# Editing an antibody against a MoaD/ThiS family protein

The target is a MoaD/ThiS family protein from Desulfuromonadales: MRVNVRCFGTLEKFQKGTKPWEMPLGATVNEITQIMGVKPDEVKIAFVNHREVPLNTLLHEGDEVGLSPKTGGM

The starting binder is an antibody Fv: VH: QVQLVQSGAEVKKPGASVKVSCKASGYTFTGHYMNWVRQAPGQGLEWMGLIFTSSGRTNYAQKLQGRVTMTTDTSTSTAYMELRSLRSDDTAVYYCARPEDMGFFAYWGQGTLVTVSS VL: DIQMTQSPSSLSASVGDRVTITCKASQNLYTDVGWYQQKPGKAPKRLIYSDDDLDSGVPSRFSGSGSGTEFTLTISNLQPEDFATYYCQQGSSFPPTFGQGTKLEIK

Co-folded model of the target and the binder:
Amino acid sequence: MRVNVRCFGTLEKFQKGTKPWEMPLGATVNEITQIMGVKPDEVKIAFVNHREVPLNTLLHEGDEVGLSPKTGGM
Amino acid sequence: QVQLVQSGAEVKKPGASVKVSCKASGYTFTGHYMNWVRQAPGQGLEWMGLIFTSSGRTNYAQKLQGRVTMTTDTSTSTAYMELRSLRSDDTAVYYCARPEDMGFFAYWGQGTLVTVSS
Amino acid sequence: DIQMTQSPSSLSASVGDRVTITCKASQNLYTDVGWYQQKPGKAPKRLIYSDDDLDSGVPSRFSGSGSGTEFTLTISNLQPEDFATYYCQQGSSFPPTFGQGTKLEIK
Repeated sequence: MRVNVRCFGTLEKFQKGTKPWEMPLGATVNEITQIMGVKPDEVKIAFVNHREVPLNTLLHEGDEVGLSPKTGGM
Repeated sequence: QVQLVQSGAEVKKPGASVKVSCKASGYTFTGHYMNWVRQAPGQGLEWMGLIFTSSGRTNYAQKLQGRVTMTTDTSTSTAYMELRSLRSDDTAVYYCARPEDMGFFAYWGQGTLVTVSS
Repeated sequence: DIQMTQSPSSLSASVGDRVTITCKASQNLYTDVGWYQQKPGKAPKRLIYSDDDLDSGVPSRFSGSGSGTEFTLTISNLQPEDFATYYCQQGSSFPPTFGQGTKLEIK
């Protein structure tokens, strides 16, 4: 399952290039944060396809995932 | 230094089960995909499945679905793979392996030979 | 599933030679392939994991290249310790799949 991941603000230091991530089926946004080494309390907002979502949100093929340390339209 | 140390070789009869352990050290055990890969004698590598060590969420190779169970014990930093209803073509070396970041396995256990014979 | 087909299945070469091992994918990959070396009785050892990125301690005589459906591992100035079986692995789609292996024998 291919997903695109973008980190904003102070989380940009965790950004792993611009290529998509290959995630196993059934993976959630929180699996991405843990693989990156980002603590759950460092992520204030997660986005999937421009909509704010909980970290336990299931990922689907082609999802655009955003991670931000604070609120705001990034 | 990352190390993955597996349990010793086993000899089993058809229809039995085997449970292989993989004890991790040198890193934070949780937050990783622990993979299992097997290699039949003289054959290539076959991915069996993975477990996310934080949640215990698993993905299994389709051909093994229903016969394989992967678990972890986070208190001992140990992953387990159990294969049930063994057949002679399950004879292989079984490896635990994990990537560093993306998809390619940086760290491998030493392997566990499982021989299934009547 | 993505099939990875290695060629050749085996080859013999002399010390100092340059050899090339090819992996073909059954469909376009959006990532690079990984390359592994395996010696008898040992676990696979990762050599290359992204583009030309060598793992720590891997000699610079090893290099990877390719994109799309065709990928190569090149070993220059072949050494006696390089005889082994080599595997490619795709990471673009689950399940991860490996080439069938290439056995490199040193004359």

Binder residues carry H: or L: for the heavy or light chain, target residues have no prefix, and numbering runs sequentially along each chain. All structures and outcomes here come from computation, not measurement.

The site spans the target's Lys16 to Lys39, plus Arg2 on a strand. The heavy chain meets the loop from Pro24 to Ala27 and the helix bearing Glu31, Gln34 and Ile35. The light chain faces Lys19, Pro20 and Glu22, with L:Phe94 lying along residues 22 to 24. Each mutant is compared with the parent, the best design so far.

## H:Phe52→Tyr + L:Asp51→Asn + L:Ser93→Arg

This mutant ranks far worse. In the parent, H:Phe52 rests against Glu31, Gln34 and Ile35, L:Asp51 forms a salt bridge with Lys19, and L:Ser93 grazes Glu22. The mutant has no reliable pose, so the damage cannot be traced to one edit.

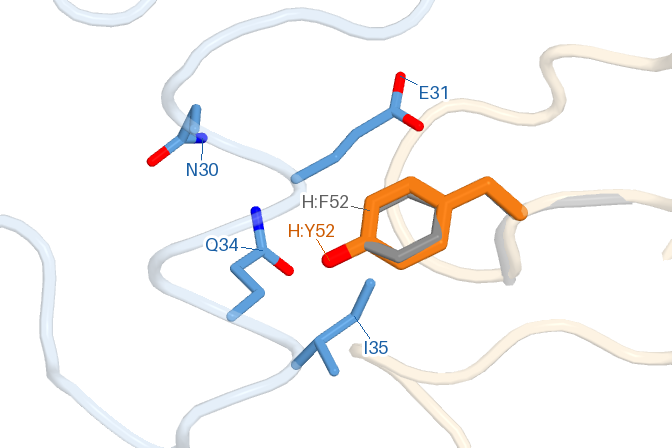
H:Phe52→Tyr overlaid on the parent's pose near Glu31, Gln34 and Ile35, with the old side chain gray, the new one orange and target residues blue. In every panel, a dashed line is a polar contact in that particular model; the text counts only contacts that most of the models share.

## H:Gly31→Glu + H:Tyr33→Arg + L:Gly91→Asn

The result is a predicted loss. H:Glu31 reaches Val38 and Lys39, but H:Arg33 keeps to Gln34 and Ile35, giving up the tyrosine's packing on Met23 and Pro24 and its hydrogen bond to Glu31. L:Asn91 adds little. The binder shifts, and H:Arg57 loses its bond to the Leu25 backbone.

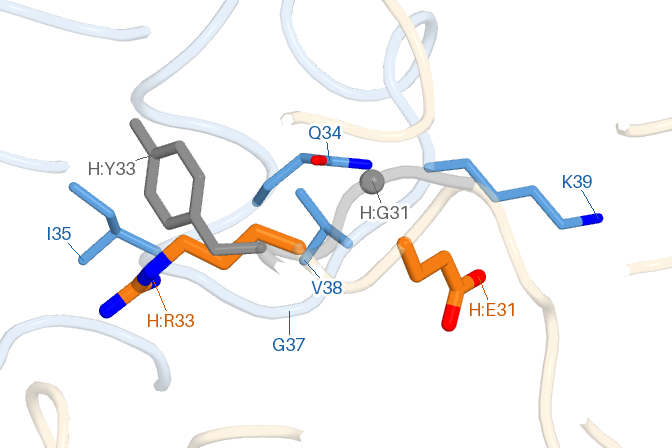
H:Tyr33→Arg and H:Gly31→Glu near Gln34, Ile35, Val38 and Lys39, with the parent overlaid on the new pose.

## H:Leu50→Ile

Isoleucine makes a far poorer predicted binder. The leucine, in CDR-H2, sits against Pro24, and without it no dependable pose emerges. Branching closer to the backbone may fit badly here, though the contacts cannot confirm that.

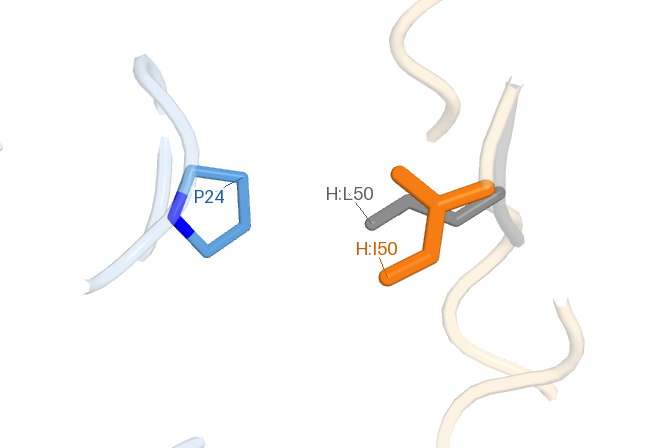
H:Leu50→Ile beside Pro24, overlaid on the parent's pose.

## H:Phe52→Tyr

Alone, this edit ranks far worse and leaves the pose uncertain. In this parent, the ring's place against the helix may not accommodate a hydroxyl. The edit could by itself account for the first mutant's loss.

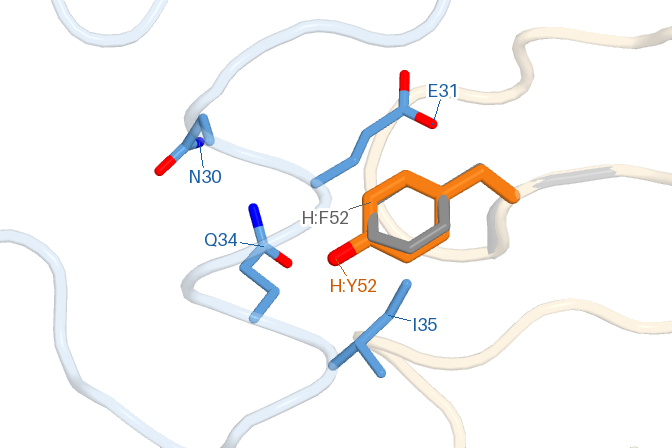
H:Phe52→Tyr overlaid on the parent's pose beside Asn30, Glu31, Gln34 and Ile35.

## H:Phe52→Tyr + H:Gly103→Tyr + L:Ser92→Asp

Together, these edits are predicted to strengthen binding. H:Tyr103 gives CDR-H3 a ring where glycine made no lasting contact, packing against Glu22 and Ile35 and hydrogen bonding to the Glu22 backbone. L:Asp92 pairs its negative charge with Arg2. H:Tyr52 keeps only Glu31, while the H:Leu50 contact with Pro24 and the H:Ser54 bond to Gln34 disappear.

Since H:Tyr52 alone was harmful, one or both partners probably compensate for it or change its setting. This mutant becomes the parent.

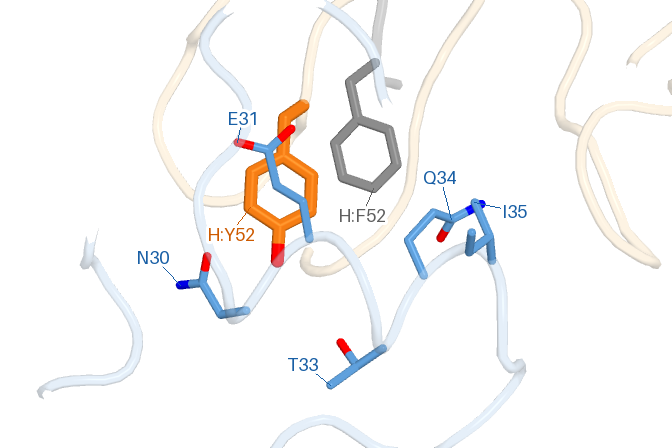
H:Phe52→Tyr beside Asn30, Glu31, Thr33, Gln34 and Ile35.

## H:Tyr33→Gln

The predicted loss is large. The CDR-H1 tyrosine spans Pro24, Glu31 and Gln34 and hydrogen bonds to Glu31, whereas glutamine offers only a backbone bond to Gln34. Nearby residues find Gly37 and Lys39, but H:Arg57 lets go of the Leu25 to Ala27 loop.

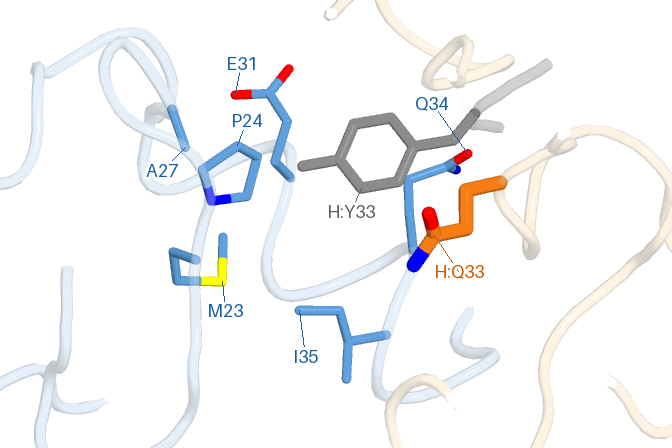
H:Tyr33→Gln with Pro24, Glu31, Gln34 and Ile35.

## L:Ser93→Arg

This mutant ranks better and is the new parent. Serine only brushed Arg2 and Glu22, while the longer arginine packs against both. That puts two positive charges close together, but the neighbouring acids, L:Asp92 and the target's Glu22, may offset the repulsion.

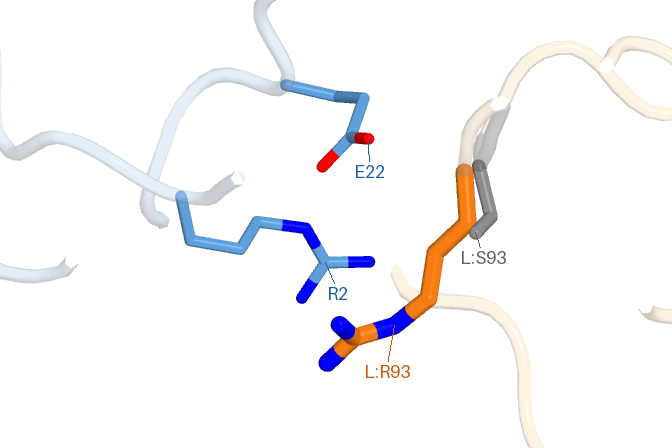
L:Ser93→Arg beside Arg2 and Glu22.

## H:Asp101→Tyr

The ranking is essentially unchanged, so the parent stays. The aspartate has no persistent contact in this parent, and tyrosine adds packing on Lys16 and Trp21. The contacts do not explain why that brings no benefit.

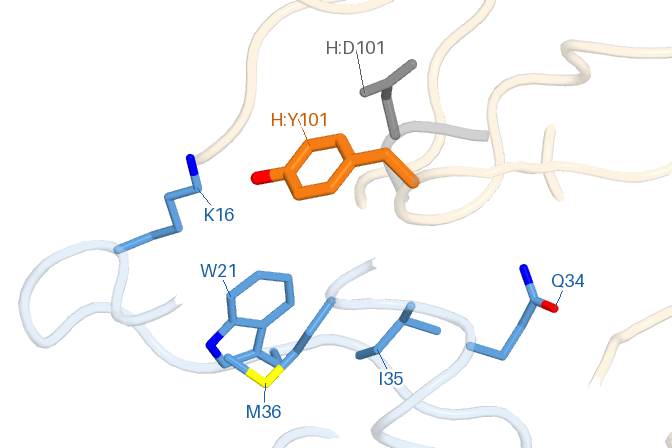
H:Asp101→Tyr near Lys16 and Trp21.

## H:Tyr52→His + H:Arg57→Lys + H:Met102→Ile

This combination ranks far worse, with no trustworthy pose. In the parent, H:Tyr52 touches Glu31 and H:Met102 touches Ile35. H:Arg57 forms a salt bridge with Glu31 while hydrogen bonding to the backbone of Leu25 and Gly26. Lysine keeps the charge but lacks the broad guanidinium group suited to that double role, although any of the edits could be responsible.

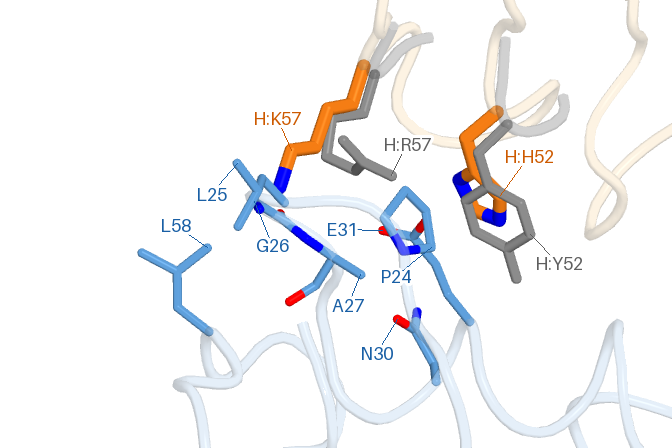
H:Arg57→Lys and H:Tyr52→His overlaid on the parent's pose near Leu25, Gly26 and Glu31.

## H:Ser54→Leu

Leucine brings a predicted gain and is carried forward. The serine had no stable contact left, and the larger side chain reaches Pro40. A nonpolar contact with the proline ring plausibly extends the interface at its edge.

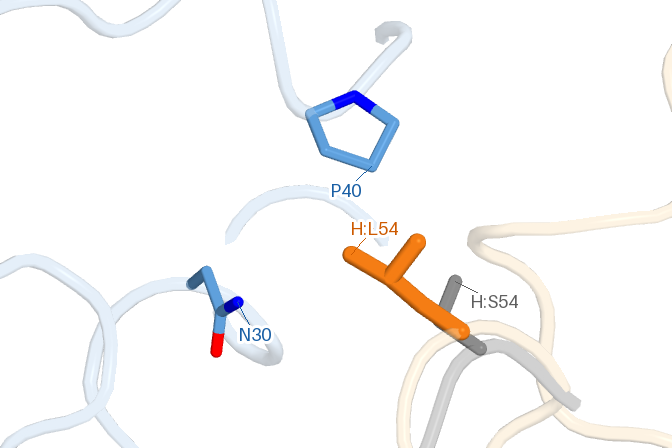
H:Ser54→Leu with Asn30 and Pro40.

## H:Pro99→Val + H:Met102→Gly + H:Tyr103→Asn

These CDR-H3 edits are predicted to weaken binding. H:Asn103 keeps the bond to the Glu22 backbone but loses the ring's packing. H:Gly102 retains a backbone bond with Ile35 while dropping methionine's contacts with Lys16 and Gln34, and position 99 stays marginal. The H:Leu54 contact with Pro40 also goes, as does a salt bridge this parent makes between H:Asp101 and Lys16.

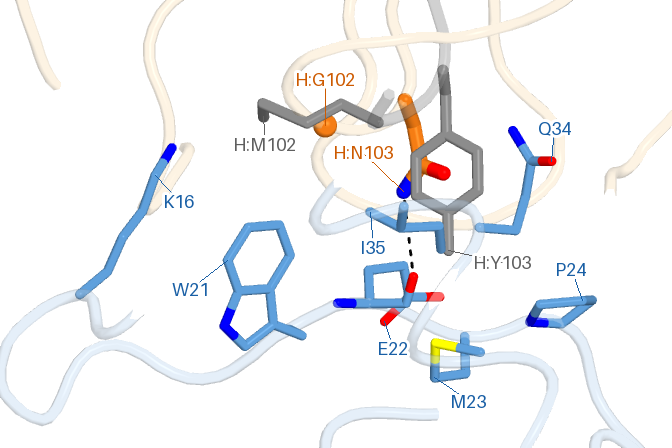
H:Tyr103→Asn and H:Met102→Gly near Lys16, Glu22, Gln34 and Ile35.

## H:His32→Ser + H:Arg57→Gly + L:Tyr30→Trp

The mutant is a much poorer predicted binder, and its pose is unresolved. H:His32 hardly met the target, but L:Tyr30 lay against Arg2, Lys19 and Pro20. Glycine removes the side chain linking H:Arg57 to the loop and Glu31, making it a likely but unproven cause.

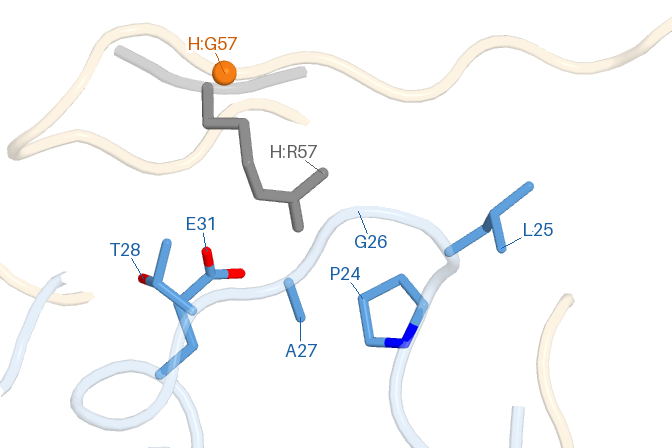
H:Arg57→Gly overlaid on the parent's pose beside Leu25, Gly26, Ala27 and Glu31.

## H:Pro99→Tyr + H:Glu100→Leu + H:Tyr103→Met

A large predicted loss follows. Positions 99 and 100 have little target contact before or after. H:Met103 still touches Glu22, but cannot replace the tyrosine's hydrogen bond and no longer reaches Ile35. H:Asp101 also parts from Lys16 and H:Met102 loses its bond with Gln34, suggesting a disturbed CDR-H3.

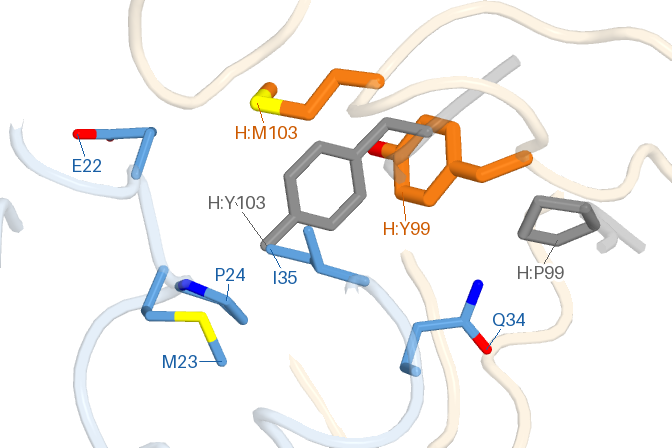
H:Tyr103→Met and H:Pro99→Tyr near Glu22, Gln34 and Ile35.

## H:Tyr33→Ser

Serine ranks far worse. It merely skims Gln34, giving up Pro24 and Glu31, and the pose moves. H:Arg57 loses its Leu25 bond, as it did with arginine or glutamine at position 33. The tyrosine therefore seems to hold the heavy chain in register.

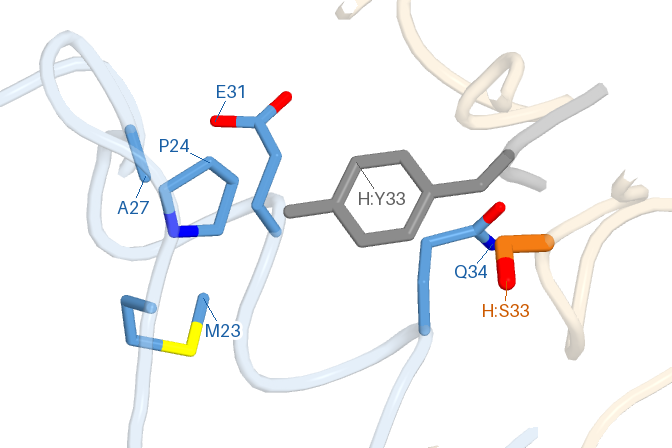
H:Tyr33→Ser with Pro24, Glu31 and Gln34.

## H:Asp101→Ile

Predicted binding stays about level, and the edit is not kept. Isoleucine trades the Lys16 salt bridge for packing on Lys16, Met36 and Gly37. Together with the tyrosine result, this suggests a tolerant position where charge is dispensable.

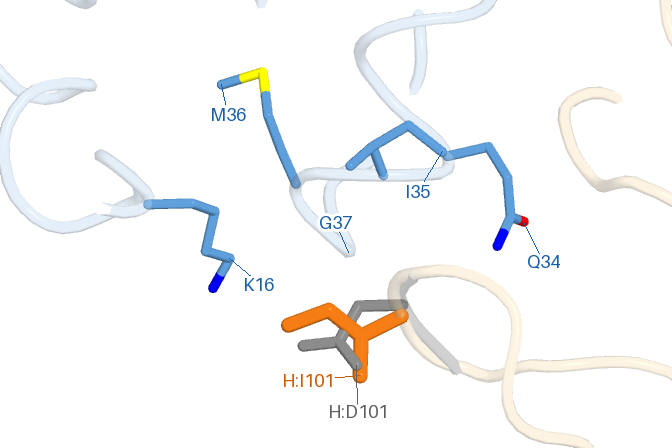
H:Asp101→Ile beside Lys16, Met36 and Gly37.

## H:Tyr52→Arg

This edit is predicted to weaken binding sharply. In this parent, the tyrosine packs on Asn30 and Glu31 and bonds to the Asn30 backbone. Arginine instead forms a salt bridge with Glu31 and bonds to the Gly26 backbone, while H:Arg57 loses its bonds to Leu25 and Gly26. The two arginines appear to compete for one spot.

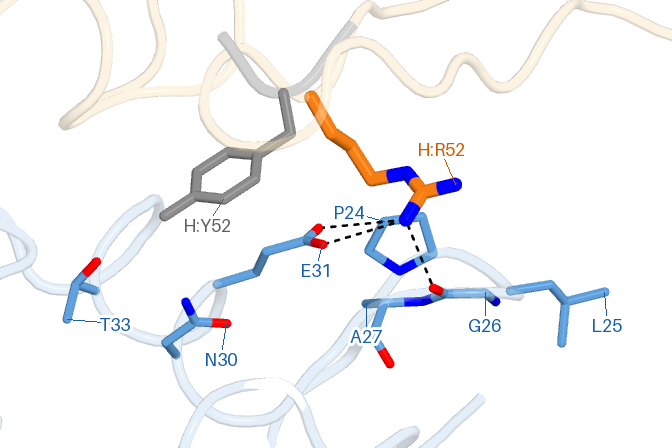
H:Tyr52→Arg near Leu25, Gly26, Asn30 and Glu31.

## H:Tyr103→Leu + L:Tyr30→Asp + L:Asp92→Glu

The trio ranks far worse. H:Leu103 keeps Ile35 but loses Glu22. L:Asp30 gains a salt bridge with Lys19 at the cost of packing on Arg2 and Pro20. L:Glu92, though still acidic, no longer pairs with Arg2. These losses come together, so their shares are unknown.

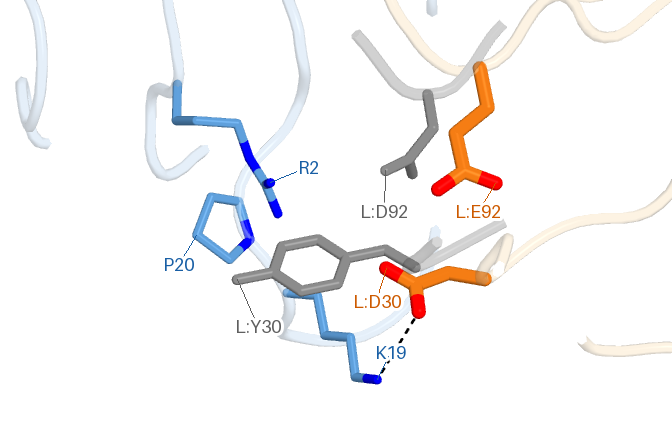
L:Tyr30→Asp and L:Asp92→Glu with Arg2, Lys19 and Pro20.

## H:Met102→Pro

Proline makes a poorer predicted binder. It touches Ile35, but methionine's packing on Lys16 and backbone bonds with Gln34 and Ile35 vanish, along with the H:Asp101 salt bridge. Proline has no amide hydrogen to donate and stiffens the loop, which probably spoils this backbone pairing.

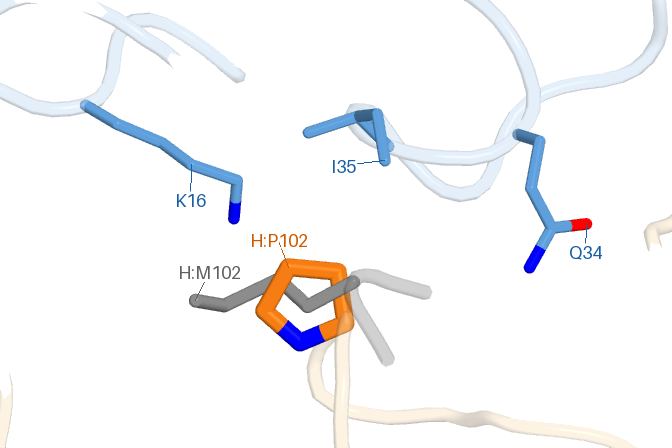
H:Met102→Pro beside Lys16, Gln34 and Ile35.

## The best design

The best design carries H:Phe52→Tyr + H:Ser54→Leu + H:Gly103→Tyr + L:Ser92→Asp + L:Ser93→Arg. It ranks far better than the start, and its interface is modelled with confidence.

Its sequence is: VH: QVQLVQSGAEVKKPGASVKVSCKASGYTFTGHYMNWVRQAPGQGLEWMGLIYTLSGRTNYAQKLQGRVTMTTDTSTSTAYMELRSLRSDDTAVYYCARPEDMYFFAYWGQGTLVTVSS VL: DIQMTQSPSSLSASVGDRVTITCKASQNLYTDVGWYQQKPGKAPKRLIYSDDDLDSGVPSRFSGSGSGTEFTLTISNLQPEDFATYYCQQGDRFPPTFGQGTKLEIK

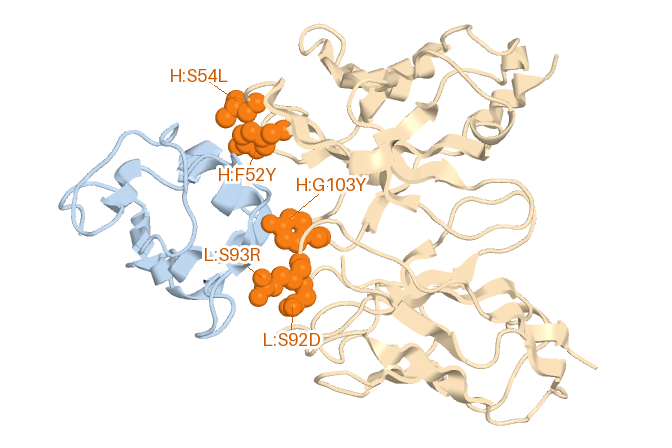
The final complex, with the target pale blue, the binder pale orange and side chains that differ from the start as orange spheres.

## What this target wants

The predictions favor tyrosine at H:33, spanning Pro24 and the helix, and arginine at H:57, linking Glu31 to the Leu25 and Gly26 backbone. They also favor tyrosine at H:103, which both packs and hydrogen bonds at Glu22. The evidence for H:33 is the most direct, since the other two changed only in combinations.

Around this core, the preferred model has leucine at H:54 for Pro40, aspartate at L:92 for Arg2 with arginine beside it at L:93, and a hydrogen-bonding backbone at H:102. L:Tyr30 and the untested L:Phe94 supply aromatic packing. Tyrosine at H:52 is favored only in company with the other edits, while H:101 accepts acidic, aromatic or aliphatic side chains.

The predictions argue against smaller polar residues at H:33, a competing arginine at H:52, proline at H:102 and, at least in the starting design, isoleucine at H:50. A new salt bridge is not expected to help if it displaces contacts that already position the binder.